# Side-chain replacements in a minibinder against a beta-lactamase hydrolase-like protein

The target was the beta-lactamase hydrolase-like protein phosphatase-like domain-containing protein from Alphaproteobacteria.

Target sequence: MDIRRIDDRFAVSPQITPADVERLAAEGFTTIVCNRPDSEEAGQPTSVAIAKAAKQAGLDFHLIAVSGGAFPETAVARFRGVRQAADGPVLAYCRTGTRSITLETLANPENRSIDDRLSRAAAAGYDLSALRETLVCEEN

Starting binder sequence: QSAEEIARSLIRVVNRALERGKKEELKQLFKDSGEVYFNDKEILKEFLEKLEKAESKEDFKELVEFMFRNISSNNYEQLYMMFHGMFQ

Predicted complex (target, then binder):
């Protein structure tokens, strides 16, 4: 399990397994967000299998799937809403974590500067520098 | 109504899955989804009994309707997305 912490309230990860969910609960996470569509890859754990494990471990679960390099405004808004409503730390995952950290950076639930968001992503191992132009346009 | 539109869309996904011969995969997803989204053990038990007997498109339509009567409306879109993603 490869947890990439952004701050004390949010982390991203590559694909997780149902077994990983109990470990996430033990680490104090309260909410899991799946950003990966089902059936992207053979052998991929289904979103419902993760949701089942989350329910058993007492965690909230949300499916906000994105693909094809697209980040619809509705998905970004749902992601922000989940982050704002969560009672504790949130773990978001996709195949590599990249879509999850991109949604966080676009949604900006912590109201951070562009530079702060990009540098936090970089510290967690994600180069989102190509997103800068989009983020600048949204601020203006 | 938005809930009715989501239910109809889910029924279309289910019917298409049945036409493609994916009944067993479909039943497994109904079972897993029920275990996730039903909070009342007696309602879940009733759902699973109906699921075990389901054969026709009408039976599966009744399962969808049962879910929408007994699951929080906050979960309707997620439910649809799980089925759509699995059987697209």

All structures and changes in binding described here were computed, and none was measured.

Mutant 1. From what the model said, L48E/M81E likely enhanced binding. In binder helix 5, M81 had only grazed target L63, whereas E81 rested against it and formed a salt bridge with target R78. Binder E77 also gained a bridge to that arginine. Binder position 48, in helix 3, had no lasting contact before or after. Charge pairing with R78 was the likelier cause, although the replacements were not tested separately. This mutant became the incumbent, the best design so far and the base for further replacements.

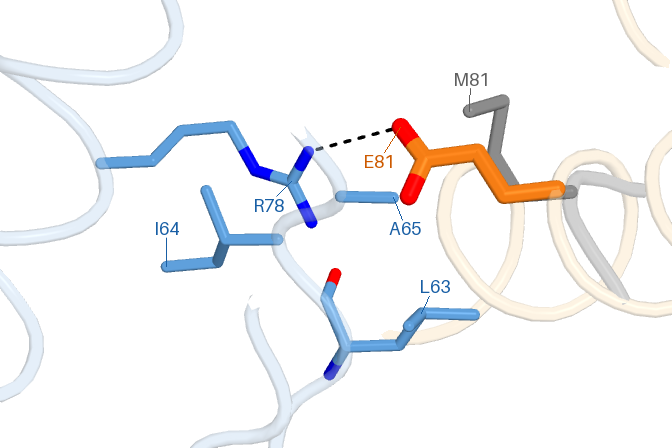
Binder M81E beside target L63, I64, A65 and R78, with the old side chain in gray, the new one in orange and target residues in blue. Each close-up shows one of several predicted models, with close polar atoms joined by dashes; a bond that most other predictions lack is treated as absent in the text.

Mutant 2. Here D32F/V36N/E81W sharply lowered predicted binding, and the binder could not be placed reliably. In the incumbent, D32 and V36 of helix 2 together covered target V48, A51 and K52, while D32 and E81 paired with target K52 and R78, respectively. Removing two acids and making a nonpolar contact polar may have undermined both binding helices at once. The incumbent was kept.

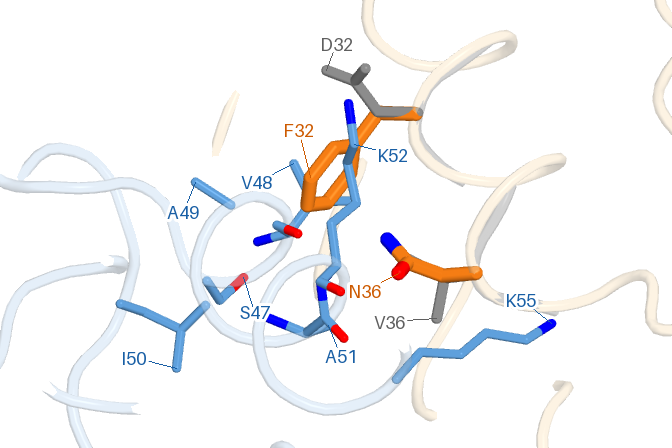
Binder D32F and V36N, superimposed on the incumbent's pose, near target V48, A51, K52 and K55.

Mutant 3. As modelled, E35D/V36W in the binder greatly weakened binding to the target. Binder E35 had formed a salt bridge with target K52, and both E35 and V36 had made backbone hydrogen bonds to target K55. No dependable binding geometry emerged for the mutant, which was dropped. Aspartate's shorter reach, tryptophan's bulk or both could have been responsible.

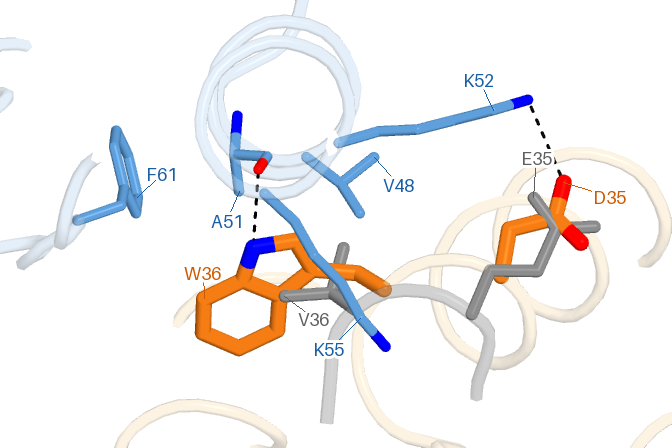
Binder E35D and V36W with target V48, A51, K52, K55 and F61.

Mutant 4. When the binder took on R8E/K61E/M86R, the predicted result was weaker binding. Binder positions 8 and 61, in helices 1 and 4, made no stable contact in either form. M86, in helix 5, had lain against target loop residues D38 and T46, but R86 kept only T46 and formed no salt bridge with D38. The lost contact may have mattered, though indirect effects of the other replacements could not be excluded. The incumbent stayed.

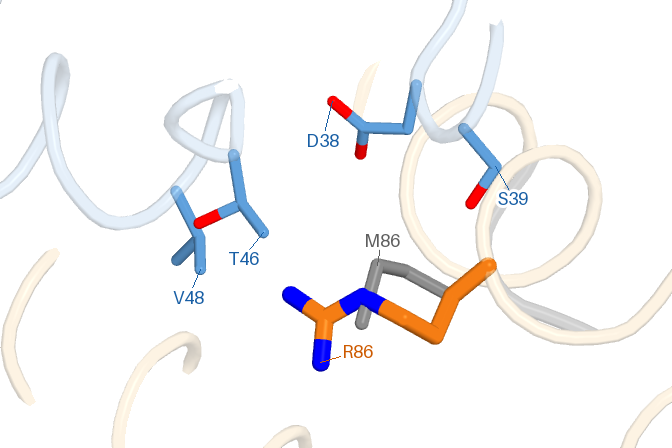
Binder M86R near target D38, S39, T46 and V48.

Mutant 5. According to the model, V36W alone likely diminished binding severely. The binder's small valine had fitted against A51 and K52 on a target helix, and with tryptophan there was no trustworthy pose. The helices probably lay too close to admit an indole ring. This replacement was rejected, and it was enough to account for mutant 3, leaving the effect of E35D unknown.

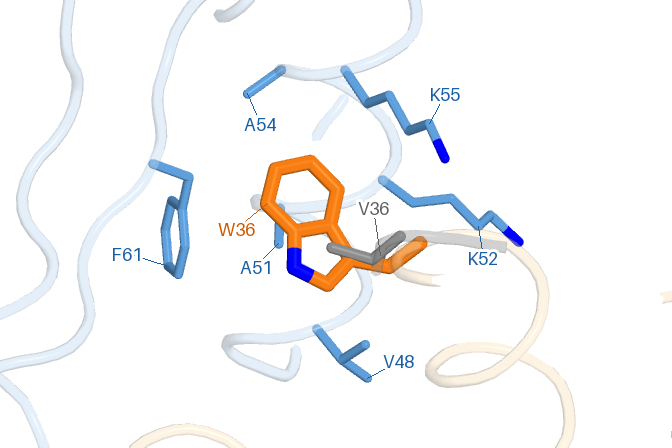
Binder V36W among target V48, A51, K52, A54, K55 and F61.

Mutant 6. Here Y37F raised predicted binding. This residue of binder helix 2 only brushed target K55, whether as tyrosine or as phenylalanine. The replacement removed a hydroxyl and kept the ring, but the contacts did not reveal why that helped. The mutant became the incumbent.

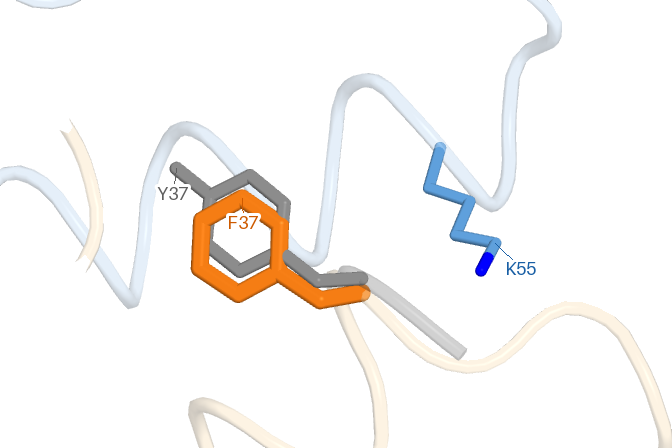
Binder Y37F next to target K55.

Mutant 7. In the prediction, E49K in the binder left binding to the target about as it was. Neither side chain engaged the target steadily from this position in helix 3, which probably explained why reversing the charge mattered so little. The incumbent retained E49.

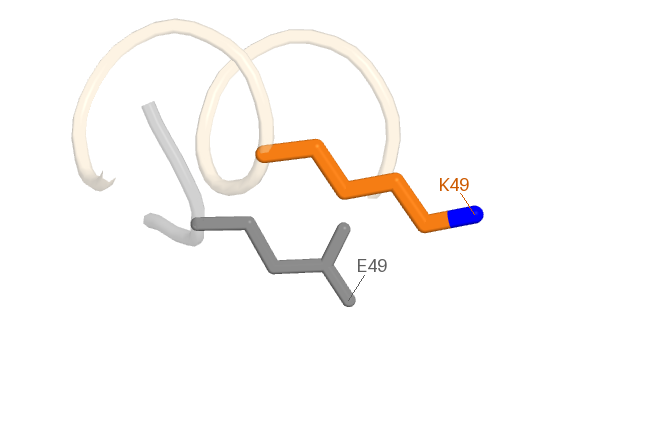
Binder E49K, with no target residue near enough to be drawn.

Mutant 8. With F38Q/E81W in the binder, the computed result was a large loss of binding, and the placement became uncertain. Binder loop residue F38 had made a backbone hydrogen bond to target K55, and E81 had paired with target R78. Tryptophan could not supply that charge, while glutamine might have altered how the loop sat. Both mutants carrying E81W fared very poorly, but neither isolated it. The incumbent stood.

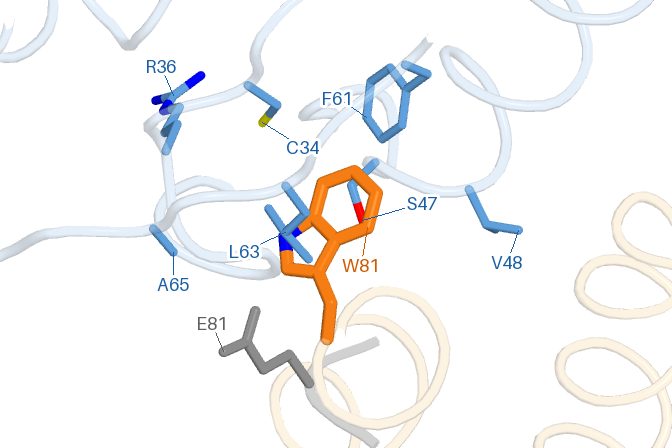
Binder E81W, overlaid on the incumbent's pose, with target residues including S47, V48, F61, L63 and A65.

Mutant 9. The model indicated that S33T likely enhanced binding. Serine and threonine alike made only glancing contact with target V48 from binder helix 2. Elsewhere, binder Q78 gained a hydrogen bond to the backbone of target F61. The added methyl group may have adjusted the binder's packing and settled helix 5 against the target strand. This mutant became the incumbent.

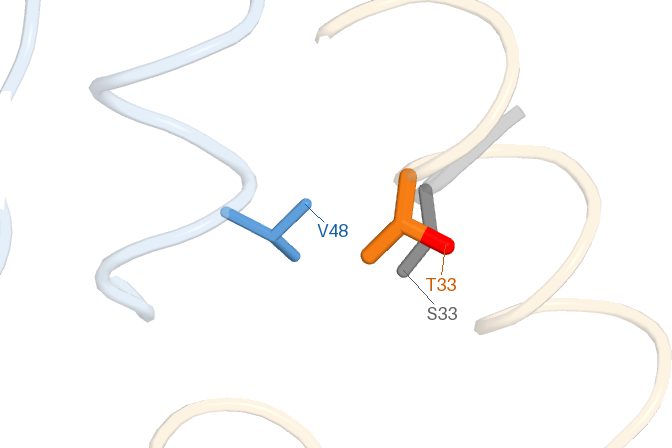
Binder S33T beside target V48.

Mutant 10. Here E35K/N39T/Q78L lowered computed binding steeply, leaving no credible pose. Binder E35 had paired with target K52, so a lysine there would be expected to repel it. Binder N39 had hydrogen-bonded to target K55. Binder Q78 had lain against target H62 and L63 and bonded to the backbone of F61 and L63, bonds that a leucine side chain cannot make. Any of these changes could have contributed, and none was kept.

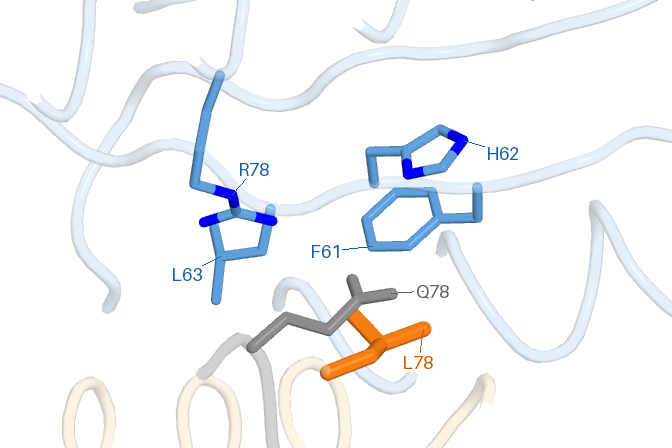
Binder Q78L with target F61, H62, L63 and R78.

Mutant 11. By prediction, L29R in the binder greatly weakened binding to the target. Arginine still met target V48 from helix 2, as leucine had, but helix 5 suffered. Binder E77 lost its packing against target R78, E81 its salt bridge to the same residue, and Q78 its hydrogen bond to target F61. A long, charged side chain at a nonpolar contact may have shifted the whole binder. The incumbent kept L29.

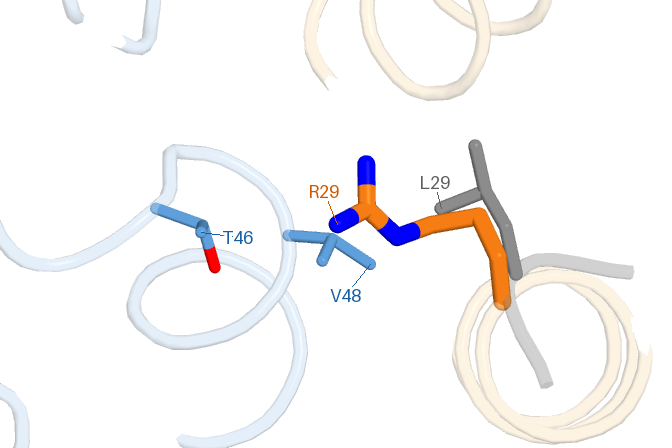
Binder L29R near target T46 and V48.

Mutant 12. When the binder took on M82W, the modelled result was a large loss of binding. In helix 5, M82 had nestled against target V48 and F61. Tryptophan additionally reached target S47, A51 and L63, with a hydrogen bond to S47. However, binder L29 came away from target V48, and binder E77 lost both its packing and its salt bridge with target R78. The ring seemed to act as a wedge, gaining local contacts at the expense of others, and was not adopted.

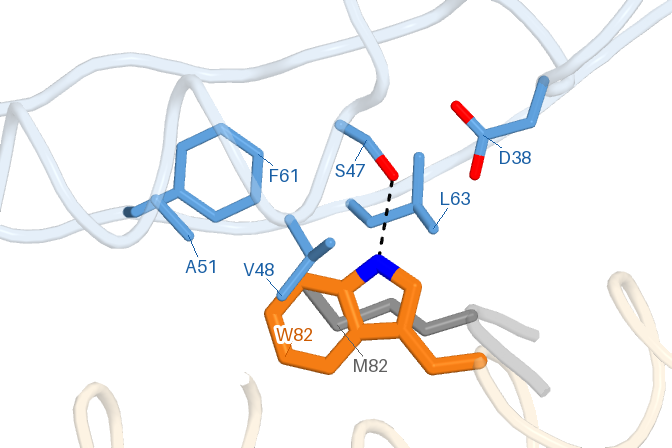
Binder M82W among target D38, S47, V48, A51, F61 and L63.

Mutant 13. From what the model said, E19D/D32E/T33A likely diminished binding. Binder E32 still touched target V48 but lacked the packing and salt bridge that D32 had made with target K52. Binder A33, like T33, only skimmed V48, and position 19 in helix 1 had no persistent contact either way. Binder M86 gained contact with target D38. Losing the bridge or the previously helpful threonine could have explained the decline. The incumbent was unchanged.

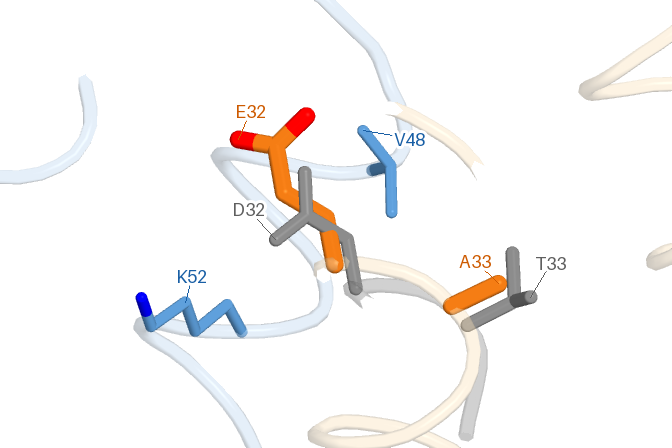
Binder D32E and T33A with target V48 and K52.

Mutant 14. Here D32E/E77Y/M86Q raised predicted binding. Binder E32 again gave up target K52 and kept V48. In helix 5, Y77 lay against target R78 without the former salt bridge, and position 86 moved from target T46 to D38. Aromatic rings often sit well against arginine, and a neutral amide could suit the polar loop, but no replacement could be credited individually. The result suggested that the bridge from position 32 was dispensable in this setting, casting more suspicion on T33A in mutant 13. All three replacements entered the incumbent.

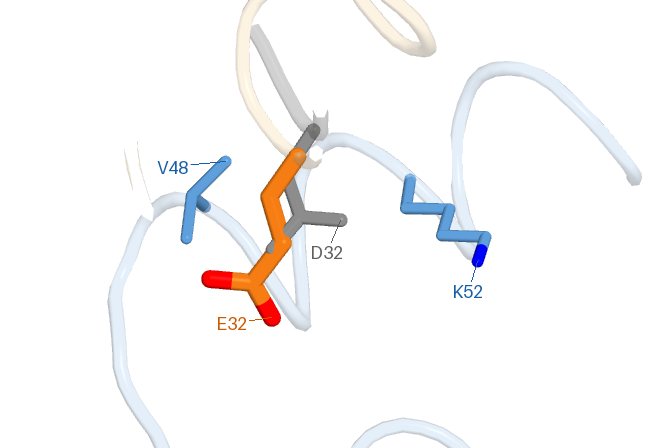
Binder D32E beside target V48 and K52.

Mutant 15. As computed, N39D/Q86R in the binder weakened binding to the target. In the binder's loop, D39 turned a hydrogen bond with target K55 into a salt bridge. Meanwhile, R86 exchanged target D38 for T46, and binder E81 lost its bridge to target R78. As in mutant 4, arginine missed D38, suggesting a poor fit at position 86, although it was never tested alone. The incumbent was retained.

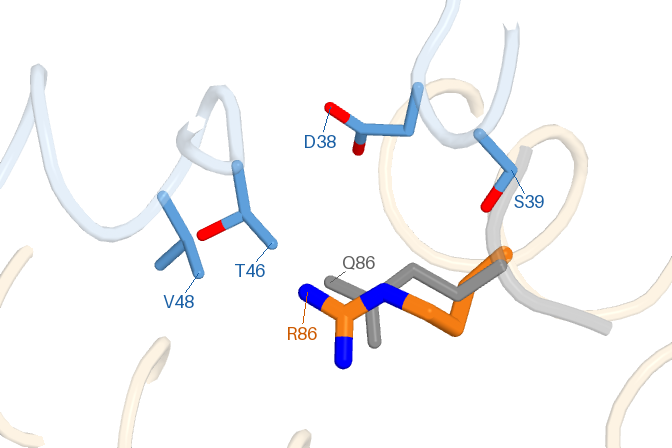
Binder Q86R near target D38, S39, T46 and V48.

Mutant 16. With M82Y in the binder, the expected result was a decline in binding. Tyrosine kept methionine's contacts with target V48 and F61 and added S47 and L63, but binder E81 no longer rested against L63. As with tryptophan, extra bulk apparently displaced another contact, though the smaller ring cost less. Methionine stayed.

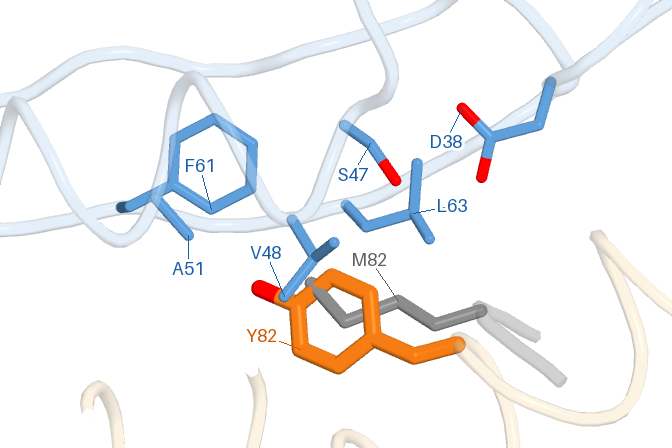
Binder M82Y among target D38, S47, V48, A51, F61 and L63.

The best design overall was mutant 14, which carried D32E/S33T/Y37F/L48E/E77Y/M81E/M86Q relative to the start. It was predicted to bind far better than the starting binder, and its interface was modelled with confidence.

Final binder sequence: QSAEEIARSLIRVVNRALERGKKEELKQLFKETGEVFFNDKEILKEFEEKLEKAESKEDFKELVEFMFRNISSNNYYQLYEMFHGQFQ

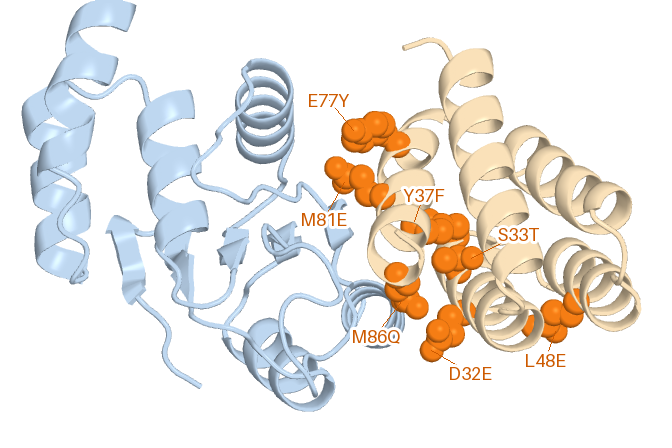
The whole final complex, with the target in pale blue, the binder in pale orange and side chains that differ from the start as orange spheres.

The predictions favored a binder that covered target V48, A51 and F61 with nonpolar side chains of modest size, namely L29, V36 and M82. Around these, they favored acids at binder positions 35 and 81 to pair with target K52 and R78, and glutamine at binder position 78 to bond to the strand backbone at target F61 and L63. Target K55 was held by binder N39 and by backbone hydrogen bonds from positions 35, 36 and 38. Binder T33 and F37 each helped despite minimal contact, while E32, Y77 against target R78, and Q86 against target D38 were supported only as a set.

The predictions disfavored tryptophan at binder position 36, tryptophan or tyrosine at 82, and arginine at 29. Less certainly, because other replacements accompanied them, they also disfavored tryptophan at 81 and arginine at 86. Added bulk or a new salt bridge did not ensure better predicted binding when contacts elsewhere along helices 2 and 5 were lost in exchange.